# Side-chain edits in a minibinder against a RelE/ParE family toxin

A tryptophan on one of the target's helices is the most distinctive residue of this site, which also takes in neighbouring loops and arginine-rich strands. The target is a type II toxin-antitoxin system RelE/ParE family toxin from Actinomycetota, possibly a single domain of it. All structures and outcomes here were computed, and nothing was tested in the laboratory.

Target sequence: MQTFISVKYEVKFTGGALRDLDALPSAIAWAVLAFCDGPLAENSKRVGKALRNQLNGLHSARRGESRIIYRVDETVVTVDVVRIRHRAQAYQGKA

Starting 89-residue binder: SEISFYTILELFKMGILIGKGDFVPSEEEKKLEKKRKLAGEGSEAKEEIDRAIIKLMMKEGAKYFEEEEEEEEEEDEEEILRILLGEDQ

Each variant carried a pair of binder edits and was compared with the best design so far.

## F65E+E87I

F65E+E87I scored level with the starting design, which was retained. In binder helix 3, F65 had rested against target A31, F35 and R63, whereas the glutamate found no steady partner. Loop position 87 lost a faint contact with target R85. New backbone hydrogen bonds from binder G61 and Y64 to target R63 may have compensated.

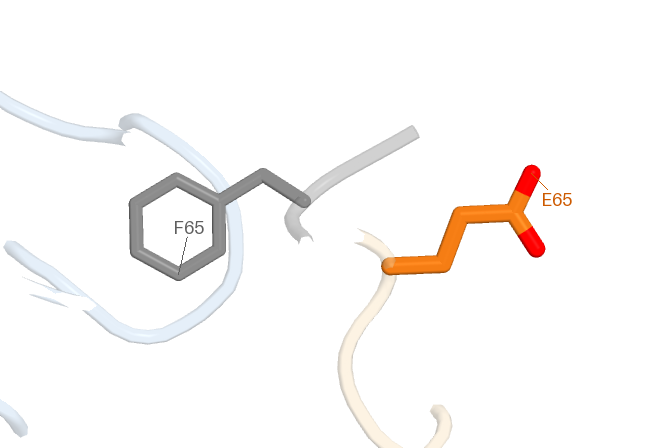
F65E, with the old binder overlaid on the new pose, shows the old side chain in gray and the new in orange, with no target residue (blue in close-ups) near enough to draw. Dashes in these pictures mark polar contacts in a single prediction; the text follows the consensus of the predictions, so the two can differ.

## E70V+E87L

E70V+E87L was superior by the score and became the best design so far. Both edits removed loop carboxylates. V70 grazed target R62 and R63, where the glutamate had made no lasting contact, while L87 gave up a faint contact with target R85. Binder D88 gained a salt bridge to that arginine, which may explain more than either new side chain does.

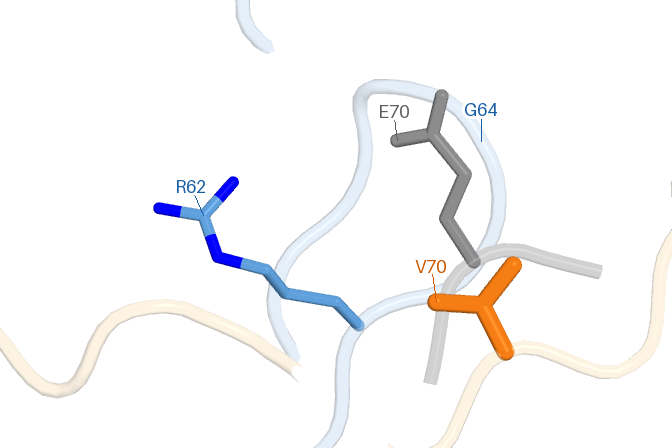
E70V is shown beside target R62 and G64.

## F5I+A45E

F5I+A45E brought a large predicted gain and was carried forward. F5, in binder helix 1, had engaged the target in the starting design but no longer did so steadily. I5 restored a backbone hydrogen bond with target V11 and nestled against F13, L33, C36 and D37. The smaller, branched side chain plausibly fits this mostly hydrophobic patch better. Position 45 made no steady contact before or after, although its contribution was not tested separately.

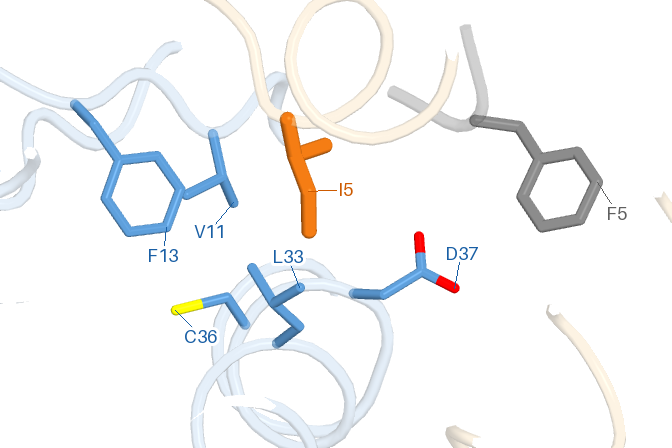
F5I is shown with target V11, F13, L33, C36 and D37, the old binder overlaid on the new pose.

## D22M+E77Q

With D22M+E77Q the modelled interface deteriorated sharply, and the variant was discarded. Binder loop residue D22 had been hydrogen-bonded to the side chain and backbone of target S26; methionine merely leaned on A27. In helix 4, Q77 exchanged a hydrogen bond to target N53 for one to the R52 backbone and stayed against L55. The lost serine bonds seem the likelier cause, since methionine cannot replace a carboxylate as an acceptor.

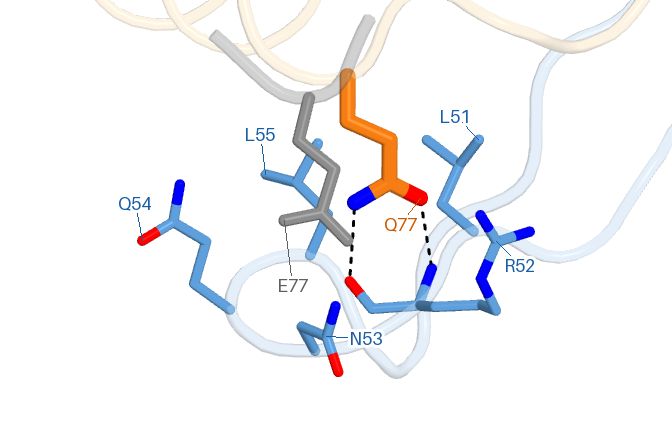
E77Q is shown with target L51, R52, N53, Q54 and L55.

## S4A+M57R

S4A+M57R scored below the best design so far and was dropped. Binder S4 had only brushed the target strand at E10 to K12, whereas A4 lay against K12, F13, T14 and D80 in a shifted pose. R57, in helix 3, still touched target W30 as methionine had. The shift, or a charge placed beside the tryptophan, may have outweighed the added contacts.

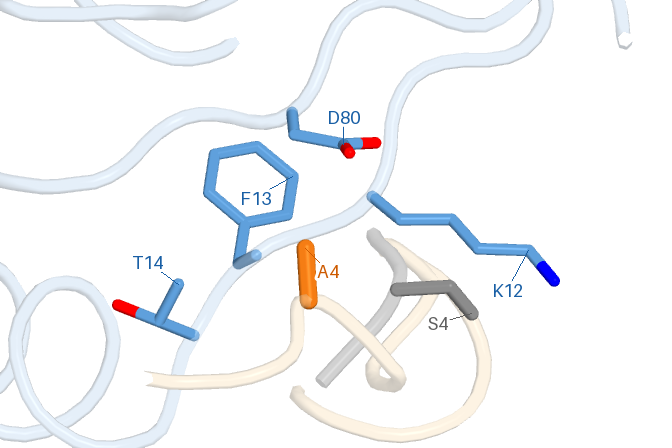
S4A is shown with target K12, F13, T14 and D80, the old binder overlaid on the new pose.

## F65L+D88I

A large predicted loss followed F65L+D88I, and neither edit was kept. Binder F65 had spanned target A31, V32, F35, R63 and S66, but leucine reached only A31 and R63. At the binder's C-terminal end, I88 replaced the salt bridge to target R85 with a backbone hydrogen bond. Either change could have mattered, although the earlier F65E variant had tolerated losing the ring.

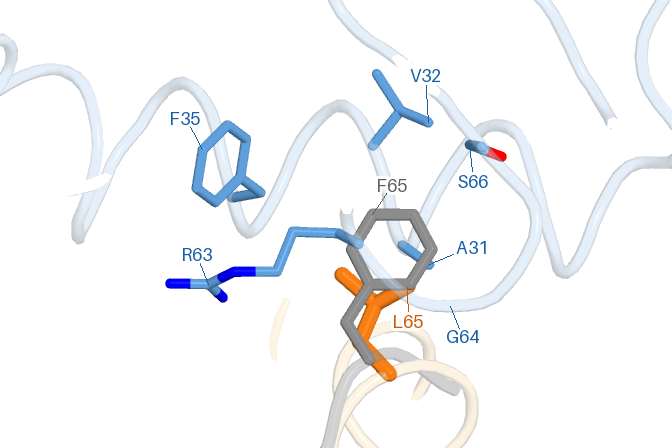
F65L is shown with target A31, V32, F35, R63, G64 and S66.

## F12R+E67K

F12R+E67K was far inferior by the score and was set aside. F12, in binder helix 1, had lain against target W30; arginine held no steady contact, and the pose moved. Loop residue K67 lost a marginal contact with target G64. Losing the aromatic pairing is one plausible cause, and a charge reversal near the target's arginines is another.

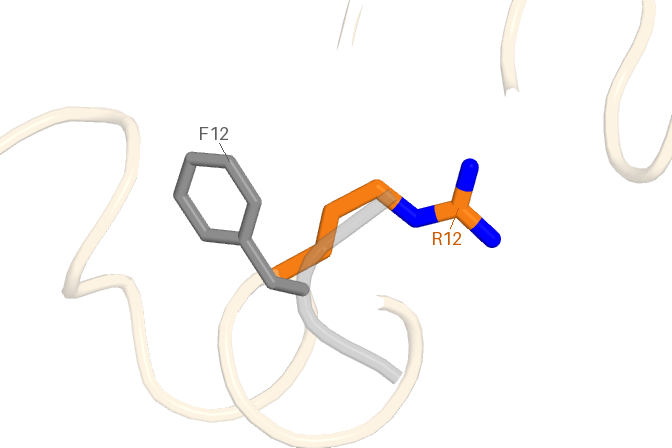
F12R is shown with the old binder overlaid on the new pose and no target residue near enough to draw.

## F23M+E74D

The modelled interface deteriorated with F23M+E74D, so the best design so far stood. Both loop positions kept their partners, M23 against target S26 and A27, and D74 only just reaching K49. Nearby, binder K20 rearranged its hydrogen bonds and binder I18 left target L33. The edited residues' own contacts did not explain the result.

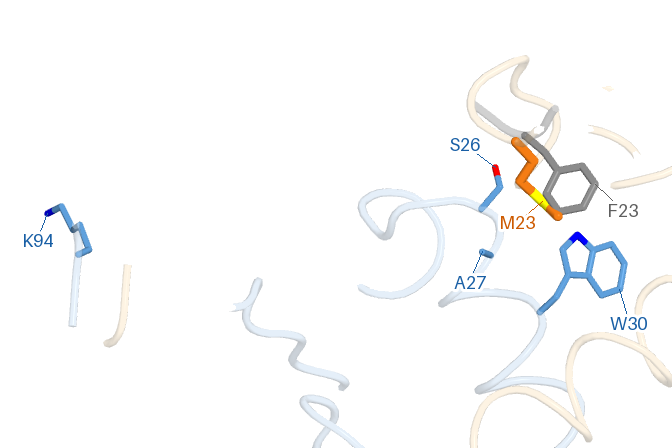
F23M is shown with target S26, A27, W30 and K94.

## E2N+E71N

E2N+E71N scored far below the best design so far and was not adopted. Near the binder's N terminus, N2 replaced an unfavourable approach to target D80 with a hydrogen bond, keeping K12 and F13 but losing T14. Loop residue N71 lost a slight contact with target K49. Binder I18 also came away from target S26, A29 and W30, so the local relief of repulsion may have been outweighed elsewhere.

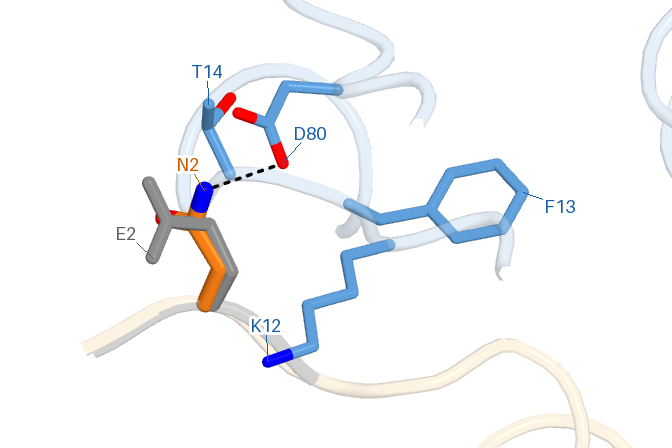
E2N is shown with target K12, F13, T14 and D80.

## E2D+E77R

E2D+E77R gave no clear predicted change and was not carried forward. Binder D2 preserved the contacts with target K12, F13 and T14, along with the like charge near D80. R77 lost the hydrogen bond to target N53 and only skimmed N53 to L55, while binder E75 lost its salt bridges. This tolerance at position 77 pointed further toward D22M as the cause of the earlier loss.

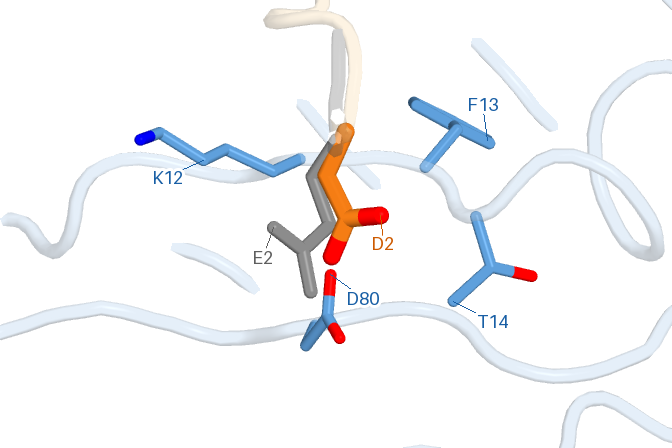
E2D is shown with target K12, F13, T14 and D80.

## F12Y+E74A

F12Y+E74A produced a large predicted loss and was rejected. Binder Y12 still met target W30, and A74 gave up only a faint contact with K49. Elsewhere, binder E2 left target F13 and T14, and binder I18 lost its hydrogen bond to S26. The added hydroxyl may suit the tryptophan's surroundings poorly, but the contacts gave no direct explanation.

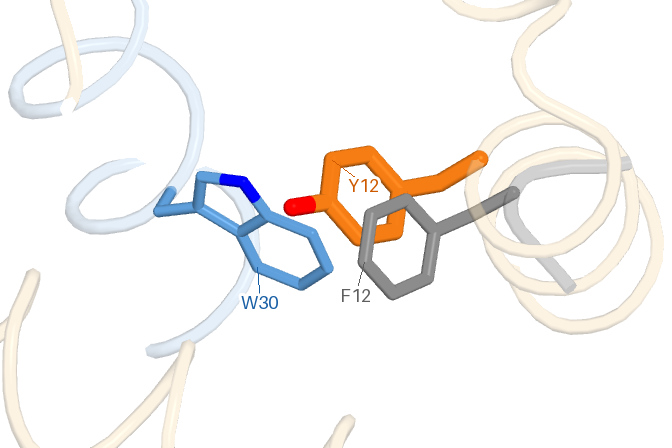
F12Y is shown beside target W30.

## E75F+L84F

The modelled interface deteriorated greatly with E75F+L84F, which was also left behind. Binder loop residue E75 had formed salt bridges with target R62 and R67; phenylalanine lay against K49, L51 and S60 instead. In helix 4, F84 kept target L58 and the backbone bond to R83 but traded I69 for L55 and V82. Because E2D+E77R had lost the same salt bridges without penalty, the added bulk may have contributed.

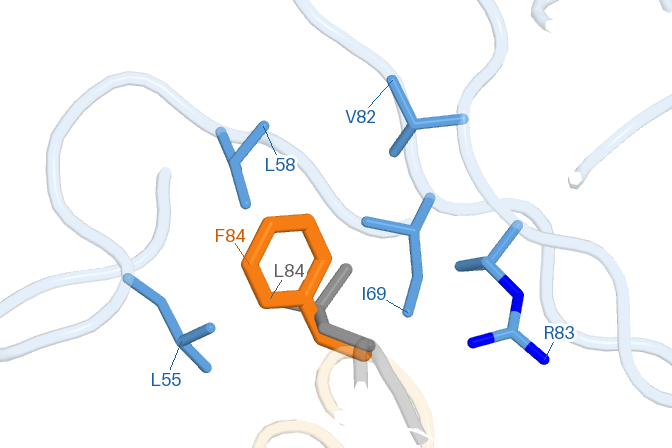
L84F is shown with target L55, L58, I69, V82 and R83.

## I80V+L84V

I80V+L84V scored about the same as the best design so far, which stayed in place. Both edits shortened side chains in binder helix 4. V80 kept target L55 but lost L51 and I69, and V84 made only glancing contacts with L55, L58, I69 and R83. Binder L81 moved onto target L55, perhaps offsetting the looser fit.

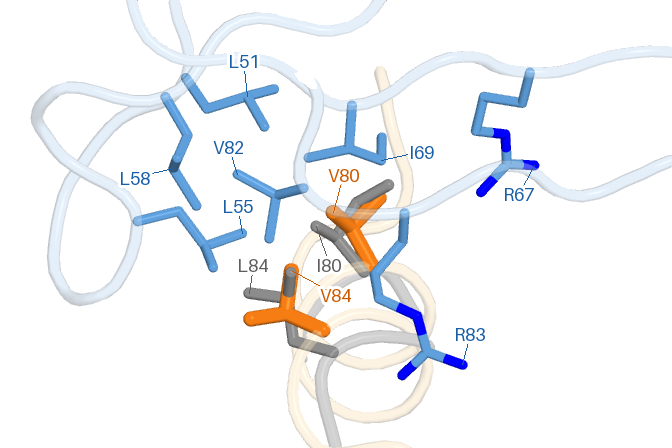
I80V+L84V is shown with target L51, L55, L58, R67, I69, V82 and R83.

## L9Y+Y64N

By the score, L9Y+Y64N was markedly inferior, and it was discarded. In binder helix 1, Y9 touched target W30 as leucine had. In helix 3, N64 replaced the ring's contacts with target A27 and I28 by a hydrogen bond to the A27 backbone. Binder I5 lost its bond to target V11 and its contacts with L33 and C36, suggesting that helix 1 had been unseated.

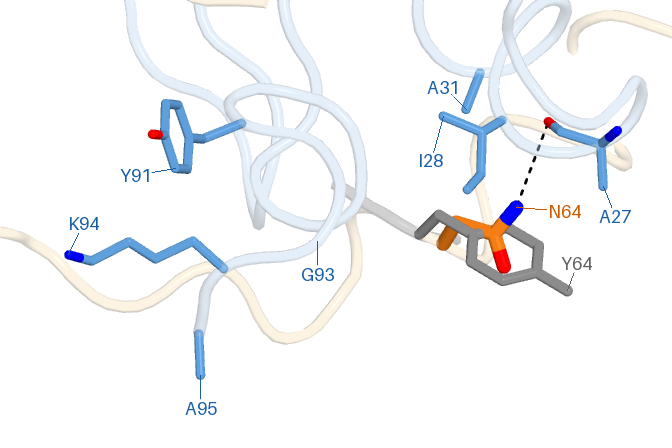
Y64N is shown with target A27, I28, A31, Y91, G93, K94 and A95.

## I8Y+M57W

I8Y+M57W gave a large predicted loss and was not retained. Binder I8 had sat against target F13 and L18, and M57 against W30. The variant could not be placed reliably on the target, so its contacts were unknown. Crowding by the larger rings was a possible cause.

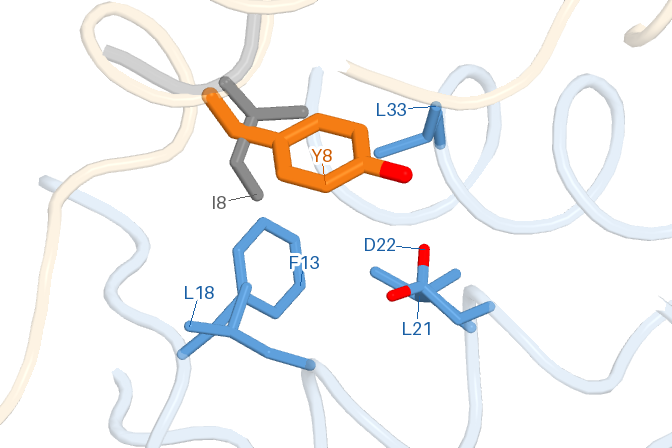
I8Y is shown with target F13, L18, L21, D22 and L33.

## L9R+F65L

L9R+F65L scored well below the best design so far and was dropped. Binder R9 left target W30 to form a salt bridge with D37, and L65 kept A31, F35 and R63 but lost V32 and S66. Binder I18 also withdrew from target A29 and W30. The new ion pair apparently did not make up for the reduced nonpolar contact.

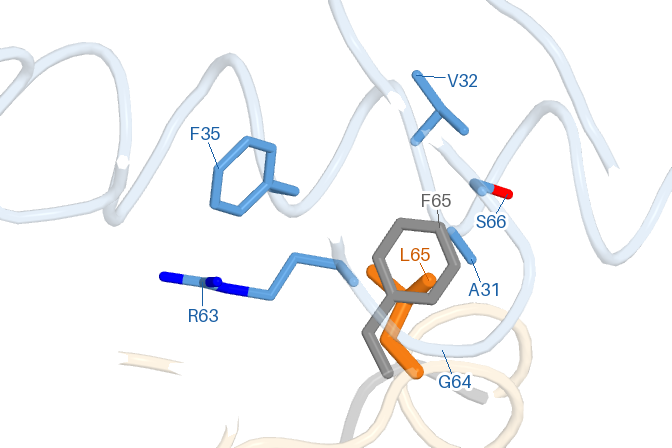
F65L is shown here with target A31, V32, F35, R63, G64 and S66.

## The resulting design

The best design overall carried F5I+A45E+E70V+E87L. It scored far above the starting design, and its interface was predicted with confidence.

Final binder: SEISIYTILELFKMGILIGKGDFVPSEEEKKLEKKRKLAGEGSEEKEEIDRAIIKLMMKEGAKYFEEEEVEEEEEDEEEILRILLGLDQ

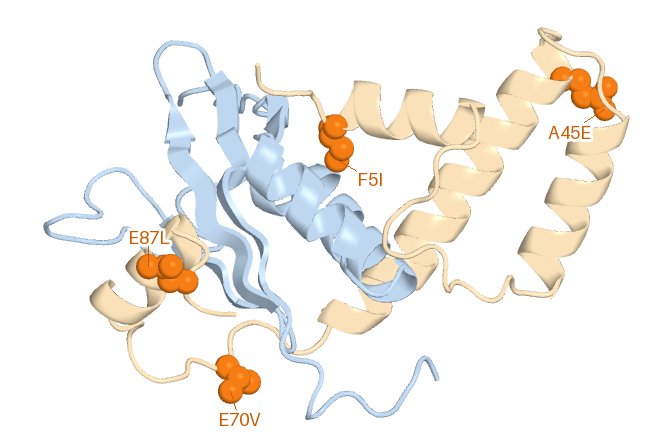
The final complex is shown with the target in pale blue, the binder in pale orange and the side chains changed from the start as orange spheres.

## What the predictions favor

Because edits came in pairs, these preferences remain inferences. The predictions favor nonpolar side chains around target W30, supplied by binder L9, F12, I18, M57 and M58. Variants with arginine or a larger or more polar ring at 9, 12 or 57 all scored lower. The adjoining patch around target F13 appears to suit branched aliphatic residues, with I5 reaching L33 and C36 and I8 reaching L18.

Along the target helix, the models favor a hydrogen-bond acceptor such as binder D22 at S26, and binder F23 and Y64 near A27. Phenylalanine is the safer choice at binder 65: both leucine variants lost heavily, although a glutamate variant of the starting design broke even.

On the arginine-rich face, the predictions support acidic partners, particularly binder D88 for target R85, with E68, E75 and E79 serving R63, R62 and R67. Binder positions 80 and 84 suit aliphatic residues against target L55, L58 and I69, where valines were tolerated, and position 77 seems permissive. The main things to avoid are added bulk in the hydrophobic patches and new polar bonds gained at the expense of contact with W30 and its helix.